The target is the ATP synthase epsilon chain from Tropheryma whipplei.

Target sequence: MATFETKVVSAKSFSLTCSATLVVARTRAGEIGIMAGHEPLLAALVPGSVKIFDSVNSVRALKTGRGFLCMNNNVLEIVASDIEVDTLEQLHGA

Starting minibinder sequence: DLEKAYDDVLAFIQQSSRDRSLFMKSVRQAKKENAKSPAAGDITFLLINATKITIKKMKKEKDKKVRKAAPDLAKLLKALTAAYDAYQAANN

Predicted structure:
């Protein structure tokens, strides 16, 4: 089960770092799923949900404003405004 | 408009692996420098300042292609800054 580091930060003080197997986000070009080894990418993030899946099939959801994301060297960085942690139910126990 | 100018900056930077790397370092630097600004938390303000730093870094690069791209990104930054300033003035 391949993982990659995911960093989600706001323009101000929010910061989250975790290990992910899949991140689903909405870009200007549409919804995208990012996994380990994804090609390099810099894209505009539209307001919406960012879902982060870990190796035990847990899902963390964030609601964000606009921003951008960068995948490079197996590290995904998401920079966005108005980040709120969503309490969506996990698919399996934590 | 502001959204187009925003997108144009990101699209330019996306085209080069080195530019993307410099940009993300510059984002982290700009966040630190902007911490005391009244506009801290504004993502467009962050993009503007990160792009300013990126251009400065590009001008110092060993790779001539990177150095020569800096003026093109500077044009896009001017457009973004102008659109941002106009938006701020219109929205008080």
């Amino acid at each position: 089960m391949a993982t990659f580091e995911t960093k989600v930060v706001s323009a101000k003080s929010f910061s989250l770092t975790c290990s992910a197997t899949l991140v689903v986000a909405r870009t200007r070009a549409g919804e995208i799923g990012i996994m380990a080894g994804h090609e390099p990418l810099l894209a505009a993030l539209v307001p919406g949900s960012v879902k982060i899946f870990d190796s035990v099939n847990s899902v963390r959801a964030l609601k964000t404003g606009r921003g951008f994301l960068c995948m490079n060297n197996n590290v995904l960085e998401i920079v966005a405004s108005d980040i709120e942690v969503d309490t969506l139910e996990q698919l399996h126990g934590a | 408009d502001l959204e187009k100018a925003y997108d144009d900056v990101l699209a330019f930077i996306q085209q080069s692996s080195r530019d993307r790397s410099l940009f993300m370092k510059s984002v982290r630097q700009a966040k630190k420098e902007n911490a005391k600004s009244p506009a801290a938390g504004d993502i467009t303000f962050l993009l503007i300042n990160a792009t300013k730093i990126t251009i400065k870094k590009m001008k110092k690069e060993k790779d001539k292609k990177v150095r020569k791209a800096a003026p093109d990104l500077a044009k896009l930054l001017k457009a973004l800054t102008a659109a941002y300033d106009a938006y701020q003035a219109a929205n008080n």

All structures and outcomes described here were computed, so calling a design better or worse reflects a prediction and not a measured affinity.

## Variant 1: V27E

The binder with V27E was predicted to be weaker than the starting design. V27, in the binder's second helix, lay against the target's F68. Glutamate still reached that ring but brought a negative charge close to the target's E77. Repulsion, together with the cost of placing a charge on a hydrophobic surface, probably explained the loss.

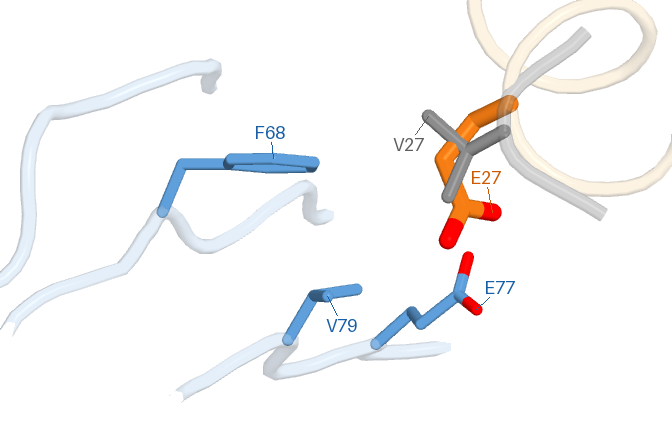
V27E is shown near the target's F68, E77 and V79, with the old side chain gray, the new one orange and target residues blue. Dashes in these pictures mark polar contacts in a single prediction; the text follows the consensus of the predictions, so the two can differ.

## Variant 2: R28F

Once R28F was in the sequence, predicted affinity was about the same as at the start. The binder's R28, in helix 2, had formed a salt bridge with the target's E77. Phenylalanine instead rested against the target's V9 and E77, and this packing may have offset the lost charge pair. The starting design was kept.

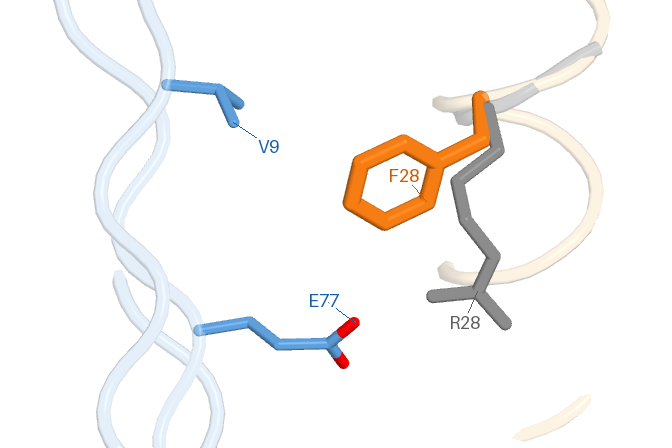
R28F is shown with the target's V9 and E77.

## Variant 3: D7S

Under D7S, the modelled interaction with the target was essentially unaffected. D7, in the binder's first helix, had touched the target's R28 and formed a salt bridge with it. Serine made a hydrogen bond to the same arginine, which suggested that a charge was not required here. The change was not carried forward.

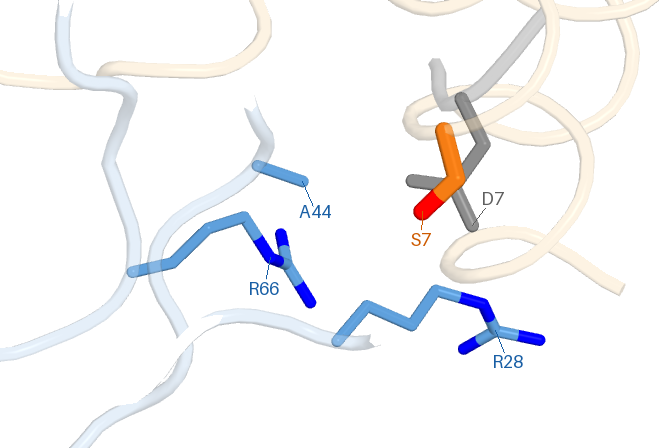
D7S is shown with the target's R28, A44 and R66.

## Variant 4: L10K/F23W/I43T

In this binder, L10K/F23W/I43T sharply reduced predicted binding relative to the start. The binder's L10 (helix 1) and F23 (helix 2) had both covered the target's L42 and F68, while its I43 (helix 3) lay across target residues R66 to F68, V79 and A80. The variant could not be placed on the target reliably, so its new contacts were unknown. Adding charge, bulk and polarity together may have disrupted a largely hydrophobic contact, but no single change could be blamed.

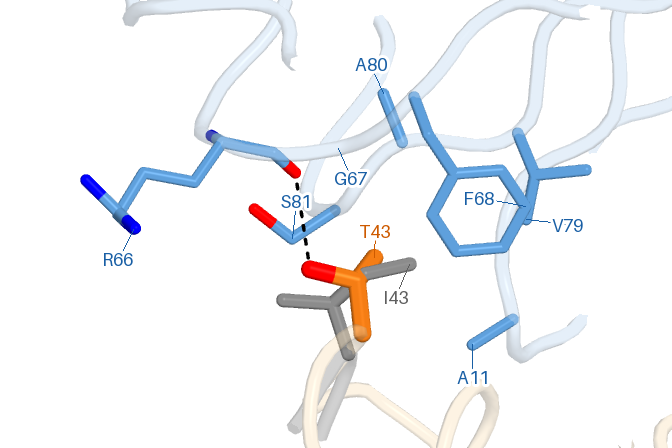
I43T is shown with target residues including R66, F68, V79 and A80.

## Variant 5: E3D/D7Q/Q14L

The binder bearing E3D/D7Q/Q14L was expected to stick to the target less well than the starting design. All three changes lay in helix 1. D3 kept a salt bridge to the target's R28 and added one to its R66, while Q7 replaced a salt bridge to that R28 with a hydrogen bond.

L14 still touched the target's L41 and L42 but could not make glutamine's hydrogen bond to the L42 backbone. Leaving that backbone group without its partner was a plausible cost, although this variant did not isolate it.

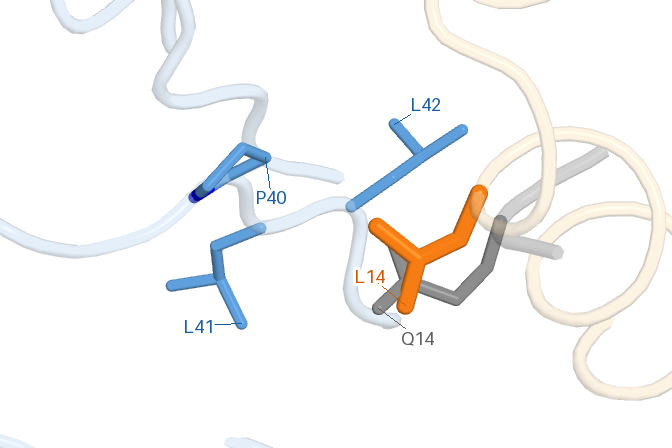
Q14L is shown with the target's P40, L41 and L42.

## Variant 6: A40E/G41D/I43D

The binder with A40E/G41D/I43D was predicted to be stronger than the start, and it became the best design so far. A40 and G41, in the binder's loop before helix 3, had only grazed the target. E40 found no lasting partner, but D41 settled against the target's R66 with a backbone hydrogen bond. D43 traded isoleucine's broad packing for contact with R66, including a salt bridge.

The binder also shifted. Its Y6 moved from the target's R66 and G67 to the target's R28, its S17 hydrogen-bonded to the target's N72, and its R20 reached the target's C70. Acidic residues suit an arginine neighbour, but the gain could also have come from the new placement, and it belonged to the three changes together.

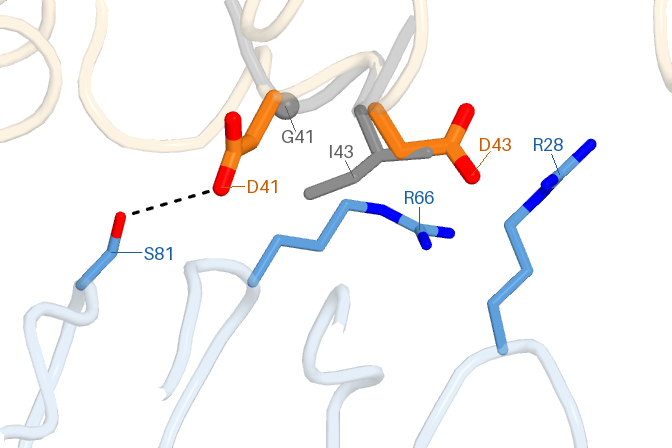
I43D and G41D are shown with the target's R28, R66 and S81, with the old binder laid onto the new pose.

## Variant 7: F23R

Once F23R was in the sequence, predicted affinity was far lower than for the best design so far. The binder's F23 had rested on the target's L42 and F68, and with arginine there, no dependable binding arrangement emerged. A charged group was probably a poor substitute for a ring on this greasy patch. Variant 4, which also replaced F23, was consistent with a need for a close hydrophobic fit.

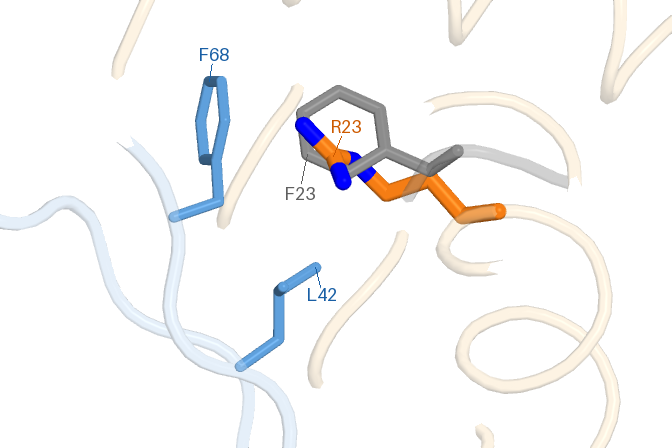
F23R is shown with the target's L42 and F68.

## Variant 8: D7E/R28M/K31N

Under D7E/R28M/K31N, the computed interaction was about as favourable as for the best design so far, which was retained. E7 lost the salt bridge to the target's R28, although the binder's E3 gained one. In helix 2, M28 gave up arginine's hydrogen bond to the target's S10 backbone but lay along target residues V9 to A11 and V79. N31 lost lysine's hydrogen bonds to the target's R66 backbone and S81, and merely touched S81.

The binder's D41 and D43 also lost their bonds to R66. Either these polar links were individually modest or the new contacts compensated for them.

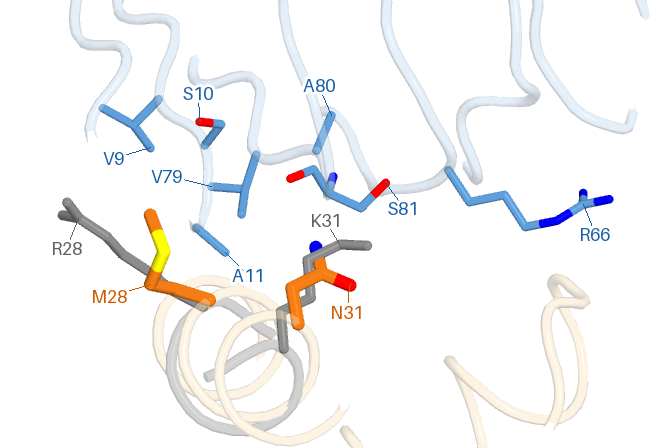
R28M and K31N are shown with target residues including V9, S10, R66 and S81.

## Variant 9: E3Q/Q14E/V27M

In this binder, E3Q/Q14E/V27M reduced predicted binding compared with the best design so far. Q3 hydrogen-bonded to the target's R28, which E3 had only brushed. E14 kept glutamine's contacts, including the bond to the target's L42 backbone, and M27 met the target's F68 and V79 as valine had.

The changed residues' contacts did not explain the decline. Elsewhere, the binder's D7 lost its salt bridge and its L46 left the target's F68, which may have contributed.

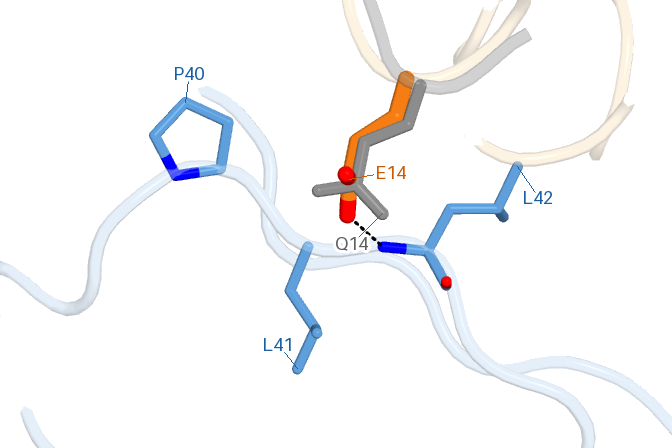
Q14E is shown with the target's P40, L41 and L42.

## Variant 10: Y6L

The binder bearing Y6L was expected to stick far less well than the best design so far. Y6, in helix 1, had spanned the target's R28 and A44, whereas leucine reached only R28. The binder's K32 also lost touch with the target's A11. A flat aromatic ring can lie against arginine and cover more surface than leucine, which may have mattered, though the visible losses were small for so large a drop.

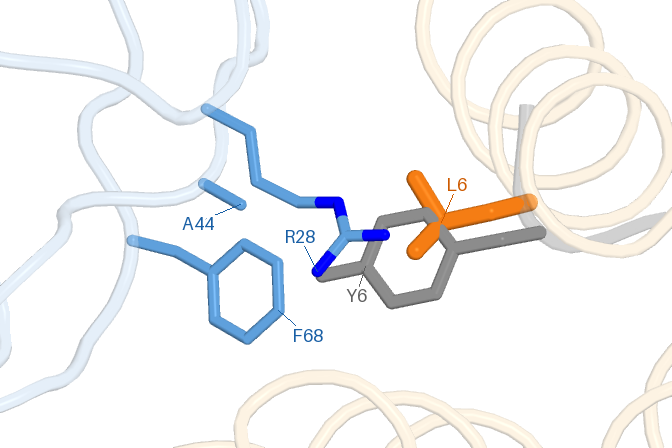
Y6L is shown with the target's R28, A44 and F68.

## Variant 11: R20M

The binder with R20M was predicted to be stronger than the best design so far and took its place. R20, in helix 2, had touched the target's C70 and hydrogen-bonded to its N72. Methionine gave up that bond but nestled against the target's L42, C70 and N72, while the binder's M24 gained contact with the target's I78. A flexible, uncharged side chain probably suited this extension of the hydrophobic patch better than arginine did.

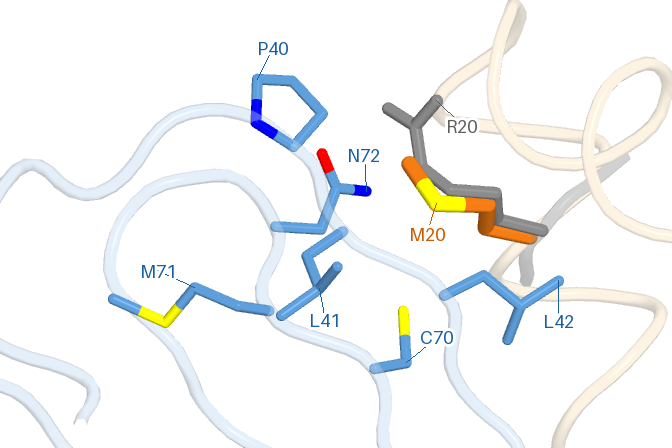
R20M is shown with target residues including L42, C70 and N72.

## Variant 12: L10G

Once L10G was in the sequence, predicted affinity was roughly unchanged, and the change was not kept. The binder's L10 had covered the target's L42 and F68, while glycine scarcely reached L42. The contacts did not explain this tolerance, particularly since glycine also tends to destabilize helices. A residue can evidently sit on a central patch without being essential to the prediction.

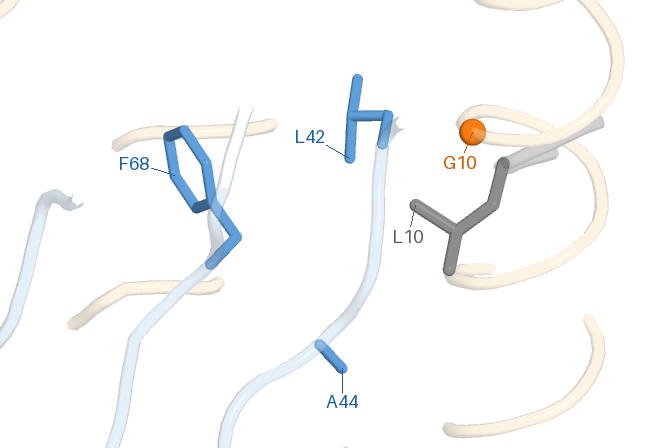
L10G is shown with the target's L42, A44 and F68.

## Variant 13: M20F/R28I/D41Q

Under M20F/R28I/D41Q, the modelled interaction was strongly disfavoured relative to the best design so far. F20 kept methionine's partners and added the target's P40 and L41. I28 stayed on the target's V9 and V79 but lost the bond to its S10 backbone, and Q41 preserved the backbone hydrogen bond to the target's R66.

The binder's Q14 and S17 lost their hydrogen bonds to the target's L42 and N72. The rigid ring may have crowded these neighbours despite touching more of the target, but its effect could not be separated from the other changes.

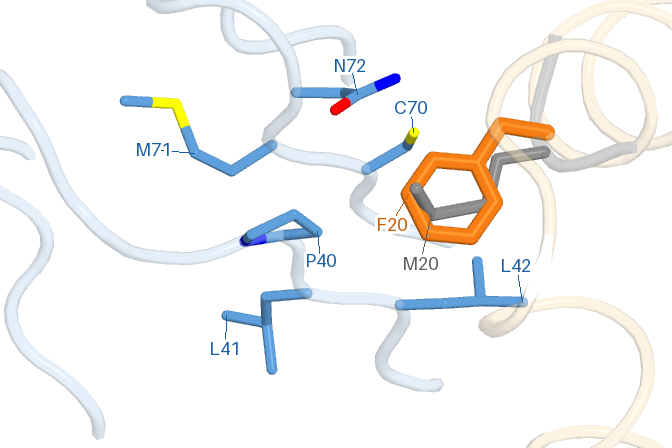
M20F is shown with target residues including P40, L41, L42, C70 and N72.

## Variant 14: Q14D

In this binder, Q14D left predicted binding about level with the best design so far, which stayed in place. The shorter aspartate lost the target's L41 but kept both the contact with L42 and the hydrogen bond to its backbone.

The binder shifted, so that its Y6 left the target's R28 and A44 while its E3 and L10, respectively, took up those partners. This exchange may have balanced out, and it suggested that tyrosine's particular contacts were replaceable in a different placement.

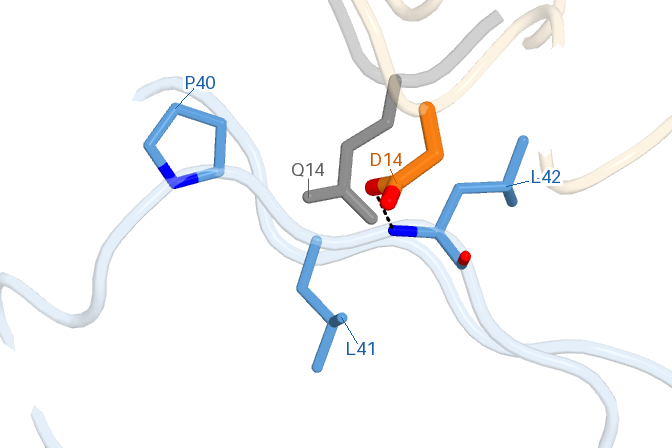
Q14D is shown with the target's P40, L41 and L42.

## Variant 15: M20I

The binder bearing M20I was expected to stick less well than the best design so far. Isoleucine touched the target's P40 and N72 but lost methionine's contacts with L42 and C70. As the binder shifted, its S17 lost the bond to N72 and its M24 left the target's F68. Hydrophobicity alone seemed insufficient here, and the shorter, branched side chain probably could not follow methionine's path.

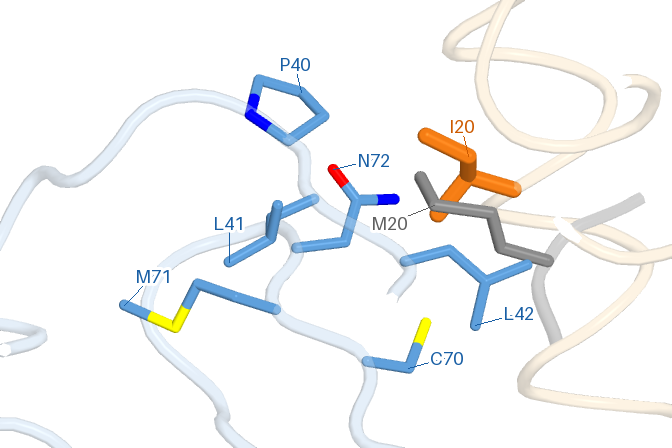
M20I is shown with target residues including P40, L42, C70 and N72.

## Variant 16: D7W/Q14I/L47M

The binder with D7W/Q14I/L47M was predicted to be far weaker than the best design so far. W7 lay against the target's R28 and A44, where aspartate had hardly reached R28. I14 kept contact with the target's L42 but lost L41 and the backbone hydrogen bond. M47, in helix 3, met the target's F68 as leucine had.

The binder shifted, losing its Y6 contacts and the bond from its S17 to the target's N72. Tryptophan may have displaced Y6, and the missing bond at position 14 echoed variant 5, but neither cause was isolated.

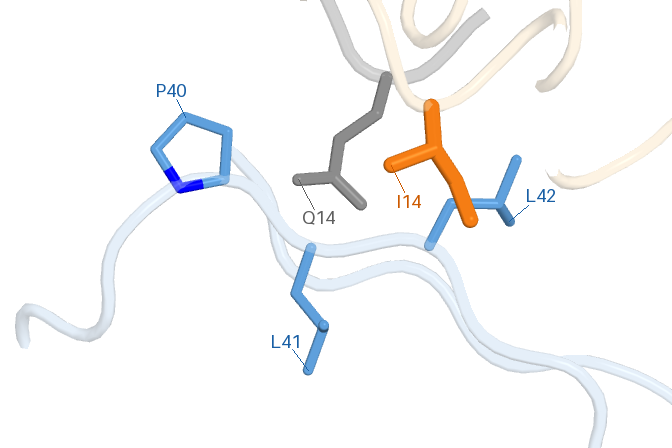
Q14I is shown with the target's P40, L41 and L42.

## The final design

The best design overall was variant 11, which carried R20M/A40E/G41D/I43D. It was predicted to bind far better than the start, with a confidently modelled interface.

Final sequence: DLEKAYDDVLAFIQQSSRDMSLFMKSVRQAKKENAKSPAEDDDTFLLINATKITIKKMKKEKDKKVRKAAPDLAKLLKALTAAYDAYQAANN

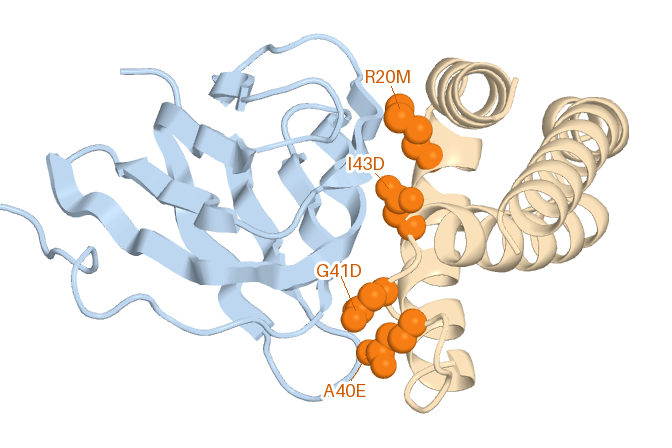
The whole final complex is shown with the target pale blue, the binder pale orange and side chains that differ from the start as orange spheres.

## What this target wants from a binder

The predictions favour hydrophobic cover over the target's L42, F68, C70 and V79, supplied mainly by the binder's M20, F23, M24 and V27, with L46 and L47 also meeting F68. They favour phenylalanine at binder position 23, a small nonpolar residue at 27 and flexible methionine at 20. M24 made broad contact but was never varied.

Around that patch, they favour tyrosine at binder position 6, near the target's R28, and a polar residue at 14 that can hydrogen-bond to the target's L42 backbone, although that bond did not guarantee a good outcome. The binder's S17 supplied hydrogen bonds to the target's N72. The acidic set E40, D41 and D43 was favoured as a group, with the last two engaging the target's R66. Binder positions 7, 10 and 28 each tolerated a substitution made alone.

The predictions argue against arginine at binder position 23, an acid at 27 beside the target's E77, leucine at 6 and isoleucine at 20. Phenylalanine at 20 and nonpolar residues at 14 also call for caution, though they were seen only alongside other changes.